The target is a DUF1830 domain-containing protein from Cyanobacteriota: MLCCYVNGTSKMLMARIANIPDWRFERVIFPEERLLFEAPPHAKLEIHRNTEMGTILSDSIPCRYLRVSKISDSNRVVLSSKIA

The starting antibody Fv, with heavy chain (HC) and light chain (LC) each numbered sequentially: VH: EVQLVESGGGLVQPGGSLRLSCAASGLTFSSHIERWVRQAPGKGLEWVSLITILETLSYADSVKGRFIISRHNSKNILYLQMNSLRAEDTAVYFCARHDFHDDSEVWGQGTAVTVSA VL: DIQLTQSPSFLSASVGDRVTITCRASQGIDDDVAWYQQKPGRAPKLLIYADSNLASGVPSRFSGSGSGTVFTLTISSLQPEDFATYYCQQELVFPPTFGQGTKLEIK

All structures and changes in binding described here are computed, and none has been measured.

## Mutant 1: HC L54F and F100P

In the starting template, HC L54 in CDR-H2 rests against target L66. HC F100 in CDR-H3 pairs backbone to backbone with target S60 and contacts I61, P62 and Y65. Together, L54F and F100P are predicted to diminish binding, and the template stays. The mutant cannot be placed reliably on the target. Proline lacks both an aromatic ring and a backbone NH, making it a plausible cause, but neither replacement is tested alone.

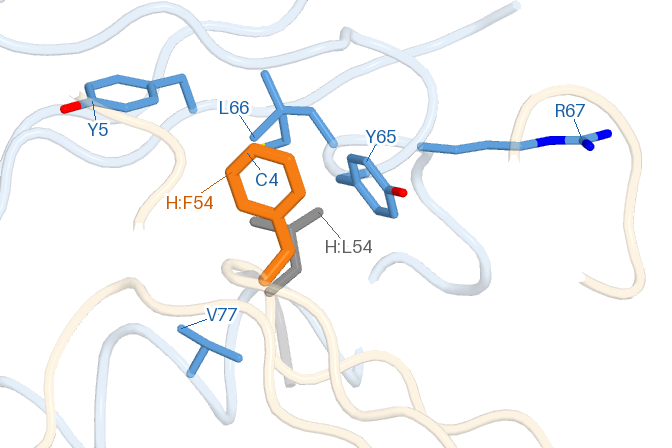
HC L54F overlaid on the template's pose near target Y65, L66 and R67, with the old side chain gray, the new one orange and target residues blue. These views use one predicted model apiece and draw its polar contacts as dashes; the discussion ignores those that don't recur across predictions.

## Mutant 2: HC L50I

HC L50, in CDR-H2, only grazes target Y65. With isoleucine here, predicted affinity is about the same, so the template is retained. The pose shifts but the contact remains marginal, probably too light for the branching of the side chain to matter.

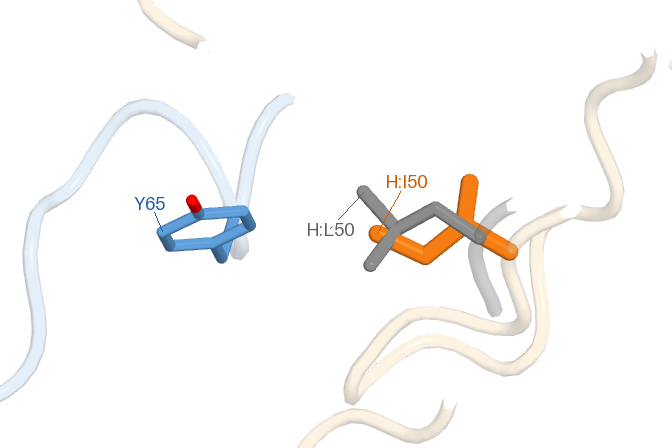
HC L50I beside target Y65.

## Mutant 3: HC S31T and I33N

Both replacements lie in CDR-H1, where S31 hydrogen-bonds to target D59 and contacts I61, and I33 leans on target Y65. The pair leaves predicted affinity essentially unchanged and is not kept. In a shifted pose, HC T31 holds the D59 bond but loses I61, while HC N33 still meets Y65. The preserved contacts may explain the tolerance.

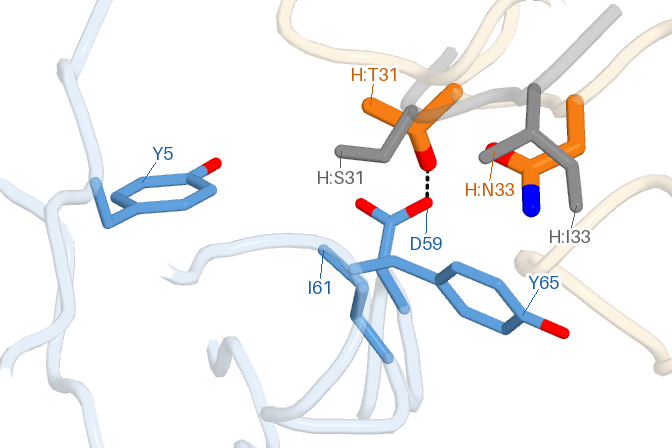
HC S31T and I33N with target Y5, D59, I61 and Y65.

## Mutant 4: HC L54D

Aspartate replaces the leucine that lies against target L66. No clear change in binding is predicted, and the template stands. The pose moves, leaving HC D54 just brushing target C4, Y5 and V6. The leucine's hydrophobic contact appears to contribute little.

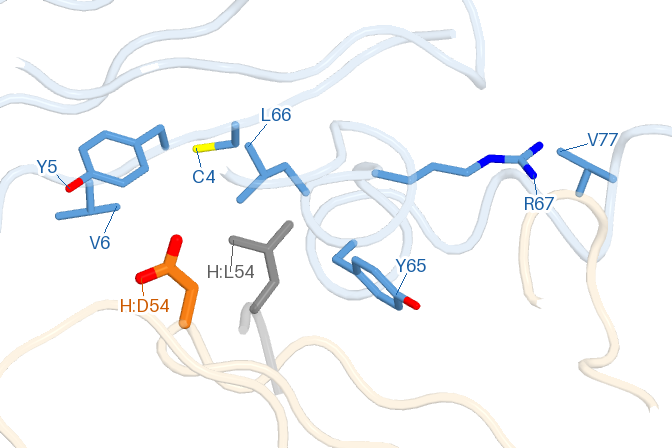
HC L54D near target C4, Y5, V6 and L66.

## Mutant 5: HC S31N

HC S31, with its hydrogen bond to target D59 and contact with I61, becomes asparagine. Predicted affinity is much higher, and this mutant becomes the template. As the pose adjusts, HC N31 hydrogen-bonds to both target Y5 and D59 and nestles against them and I61. Its amide reaches farther than a serine or threonine hydroxyl and can both donate and accept, which likely lets it bridge two target strands.

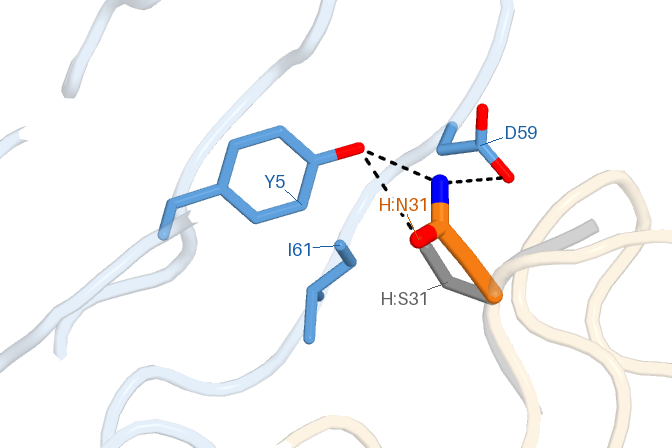
HC S31N with target Y5, D59 and I61.

## Mutant 6: HC I53V and L54N

In the new template, HC I53 contacts target I61 and L66, and HC L54 contacts target C4 and L66. The two CDR-H2 replacements are predicted to boost binding, and both are carried forward. The pose shifts, with both new residues still against L66, and HC N54 hydrogen-bonds to the target backbone at C4 and L66. Unlike leucine or charged aspartate, an amide can donate to backbone carbonyls. That may explain the gain, though the smaller valine could share the credit.

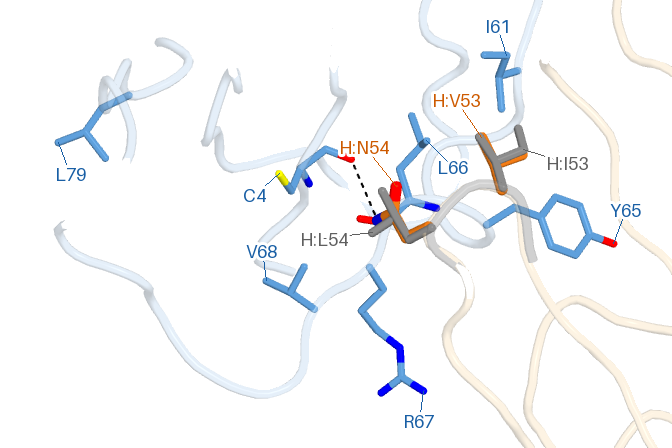
HC I53V and L54N with target C4, I61 and L66.

## Mutant 7: LC D30T

LC D30, in CDR-L1, lies against target H42 and hydrogen-bonds to it. Threonine gives a similar predicted affinity and is not adopted. LC T30 hardly reaches H42, while new hydrogen bonds join HC V53 and N54 to the target backbone at Y65 and R67. Either these offset the loss or the H42 bond is worth little.

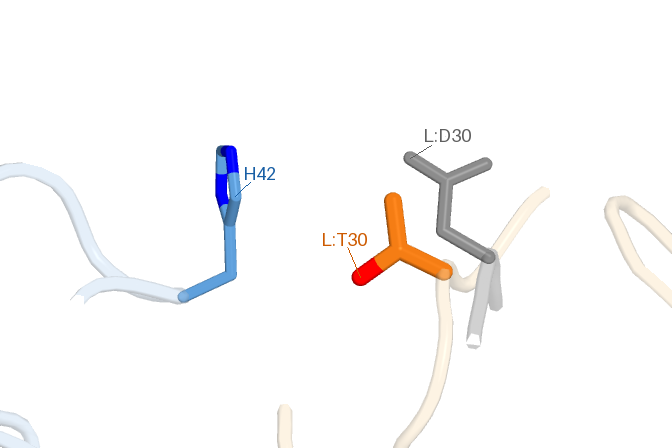
LC D30T beside target H42.

## Mutant 8: HC L57I

HC L57, in CDR-H2, has no lasting contact with the target. Predicted binding holds level with isoleucine, and the template is unchanged. HC I57 also stays clear of the target, which fits the result. The pose shifts and HC N54 again bonds to the backbone of target R67, without evident benefit.

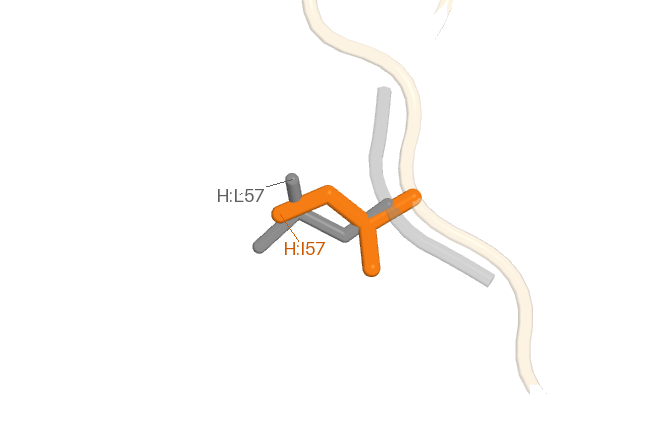
HC L57I, with no target residue near enough to show.

## Mutant 9: HC N31S, L57T and H101D

HC N31 bridges target Y5 and D59, while HC L57 makes no steady contact. HC H101, in CDR-H3, hydrogen-bonds to the backbone of target S58 and, through its own backbone, to D59. With all three replaced, predicted affinity is much lower, and the mutant is dropped. In the altered pose, HC S31 retains only target I61, T57 remains out of contact, and D101 keeps only the D59 bond. Undoing the gain of mutant 5 probably matters, and a carboxylate beside target D59 may add repulsion.

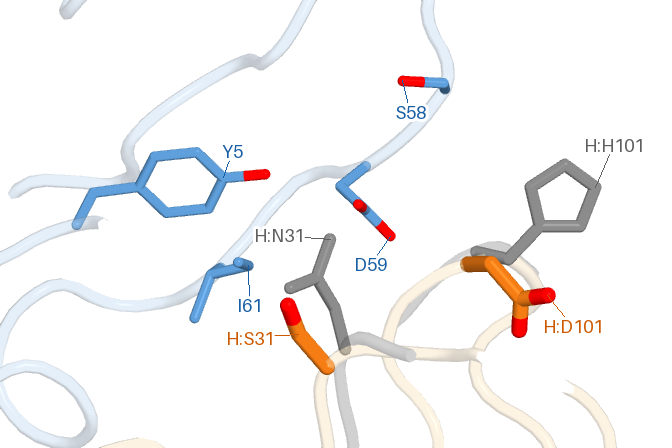
HC N31S and H101D with target Y5, S58, D59 and I61.

## Mutant 10: HC H101T and LC D32R

HC H101 bonds to target S58 and D59, and LC D32 in CDR-L1 forms a salt bridge with target R64. This combination is predicted to diminish binding sharply and is set aside. No dependable pose emerges. An arginine facing R64 would turn attraction into repulsion, and threonine may be too short to reach S58, but their effects cannot be separated.

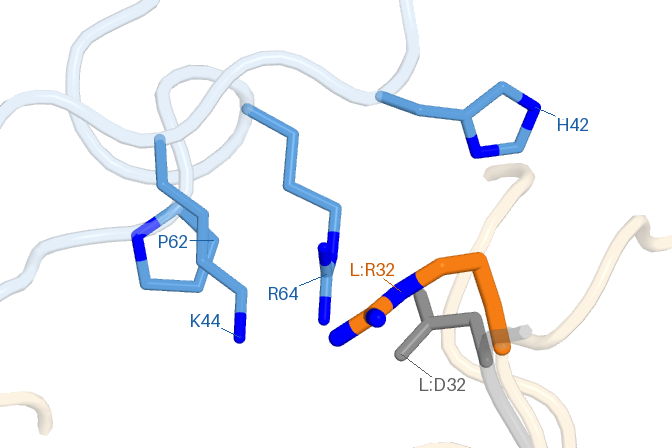
LC D32R overlaid on the template's pose near target H42, K44, P62 and R64.

## Mutant 11: LC L92Y

LC L92, in CDR-L3, sits against target H42. Predicted affinity is lower with tyrosine, so leucine stays. LC Y92 keeps that contact and even adds a hydrogen bond to H42, so the contacts do not explain the loss. The pose shifts, perhaps to accommodate the bulky ring.

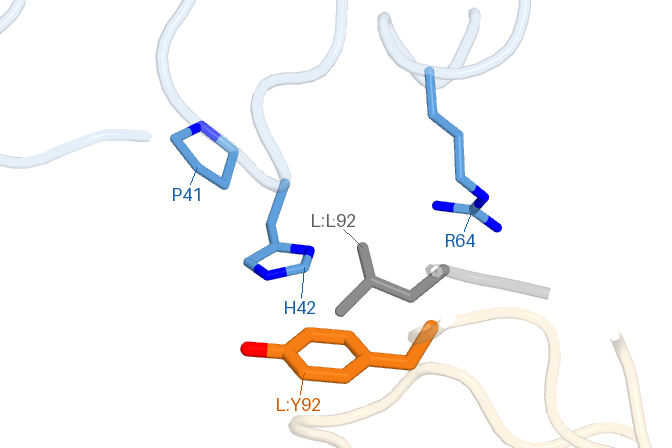
LC L92Y near target P41, H42 and R64.

## Mutant 12: HC F29R, HC L57I and LC L92I

Neither HC F29, in CDR-H1, nor HC L57 touches the target steadily, while LC L92 contacts target H42. The three replacements together raise predicted affinity and make the next template. HC R29 hydrogen-bonds to the backbone of target G8, LC I92 contacts both target H42 and R64, and HC I57 remains apart. In the shifted pose, HC V53 and N54 gain backbone partners at target Y65 and R67, as they did without benefit in mutant 7. Since L57I alone is neutral, the arginine's reach, the fit of LC I92, or both are the likelier causes.

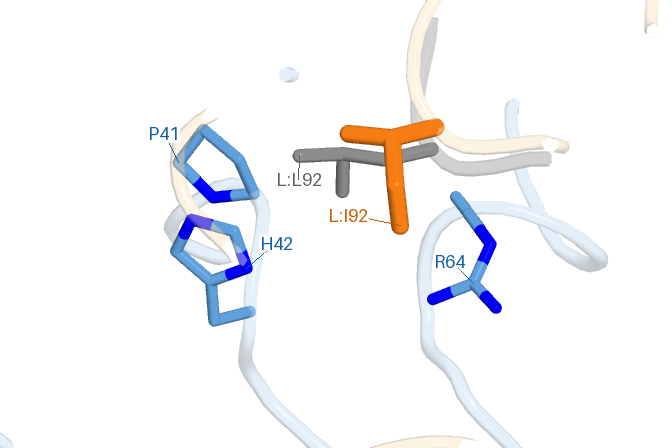
LC L92I near target P41, H42 and R64.

## Mutant 13: HC N54L and LC I92Y

HC N54 now hydrogen-bonds to the target backbone at L66 and R67, and LC I92 lies against target H42 and R64. Replacing both gives a far lower predicted affinity, so the template stays. HC L54 touches target C4 and L66 without those bonds, while LC Y92 bonds to H42 through its backbone but loses R64. As the pose moves, HC T52 and V53 lose their bonds to target Y65, and HC N31 fits less closely against D59. Tyrosine is already unfavorable in mutant 11, and loosening the CDR-H2 network probably compounds the loss.

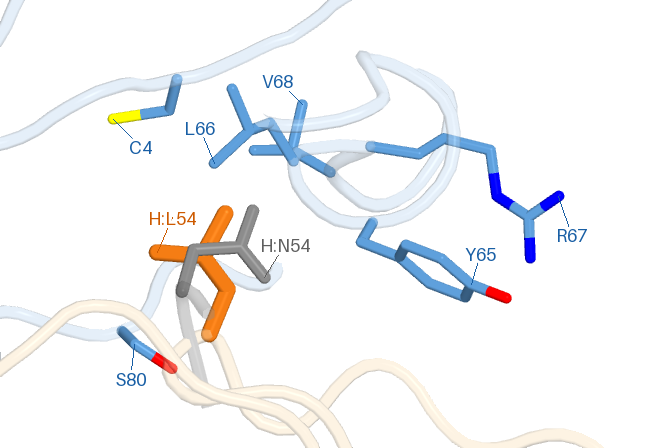
HC N54L near target C4, Y65, L66 and R67.

## Mutant 14: LC D30N

In this template LC D30 only skims target H42. Asparagine makes little difference to predicted binding and is not kept. Its contact is equally faint, suggesting that this peripheral position needs no charge.

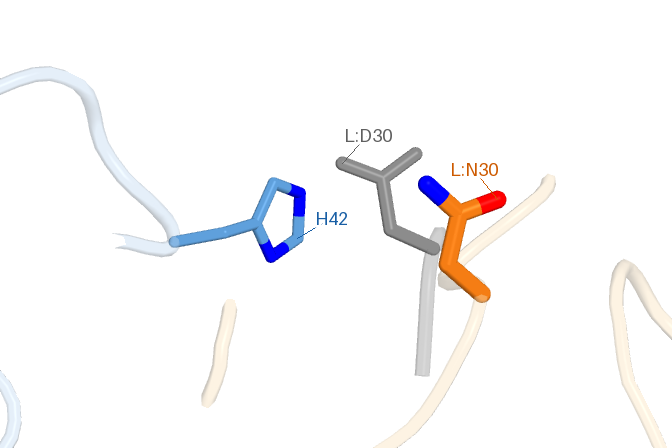
LC D30N beside target H42, with the template overlaid on the mutant's pose.

## Mutant 15: HC R29K and H101N

HC R29 bonds to the backbone of target G8, and HC H101 to target S58 and D59. These replacements are predicted to diminish binding, and neither is retained. HC K29 finds no steady partner, and N101 only brushes S58 and D59. The lost hydrogen bonds apparently outweigh a new one from HC N54 to the backbone of target C4 and relief of the like-charge approach between HC D99 and target D59. Which replacement costs more is unresolved.

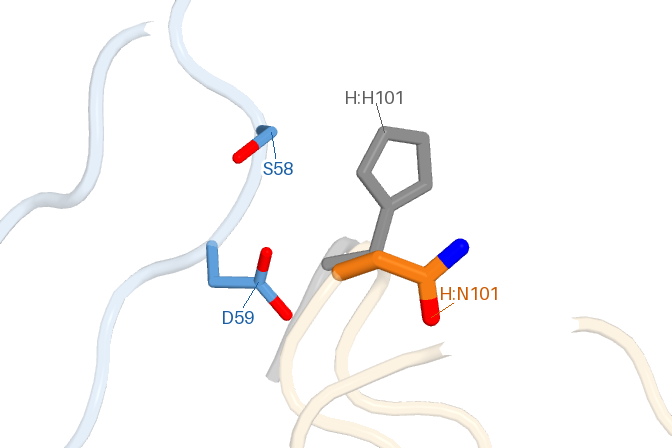
HC H101N with target S58 and D59.

## The resulting design

Mutant 12 is the best overall, with a confidently modelled interface and much higher predicted affinity than the start. It carries HC F29R, S31N, I53V, L54N and L57I, plus LC L92I.

Its sequence is: VH: EVQLVESGGGLVQPGGSLRLSCAASGLTRSNHIERWVRQAPGKGLEWVSLITVNETISYADSVKGRFIISRHNSKNILYLQMNSLRAEDTAVYFCARHDFHDDSEVWGQGTAVTVSA VL: DIQLTQSPSFLSASVGDRVTITCRASQGIDDDVAWYQQKPGRAPKLLIYADSNLASGVPSRFSGSGSGTVFTLTISSLQPEDFATYYCQQEIVFPPTFGQGTKLEIK

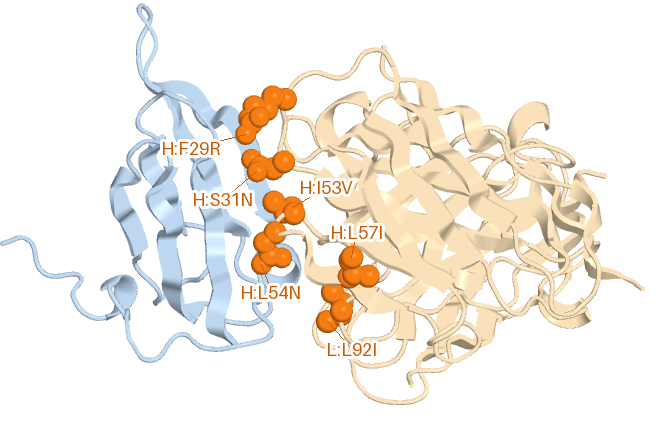
The final complex, with the target pale blue, the binder pale orange and side chains that differ from the start as orange spheres.

## What the target wants

The predictions most clearly favor asparagine at HC 31, bridging target Y5 and D59. They also favor hydrogen bonds to the target backbone: HC T52, V53, N54 and T56 line Y65 through R67, HC F100 and H101 follow S58 through S60, and HC R29 reaches G8. An amide at HC 54, an aromatic ring at 100, histidine at 101 and arginine at 29 are the preferred choices, although their support comes from combined replacements.

Target Y65 is the hub of the modelled interface, surrounded by HC I33, L50, T52 and F100 and LC E91. Beside it, the predictions favor an aliphatic residue at LC 92 against target H42 and R64, and keeping the acid at LC 32. LC 30 and HC 50 and 57 tolerate the modest changes tried.

They disfavor tyrosine at LC 92 and a return to serine at HC 31. With less certainty, they also argue against leucine at HC 54, proline at HC 100, an acid at HC 101 beside target D59, and a positive charge facing target R64.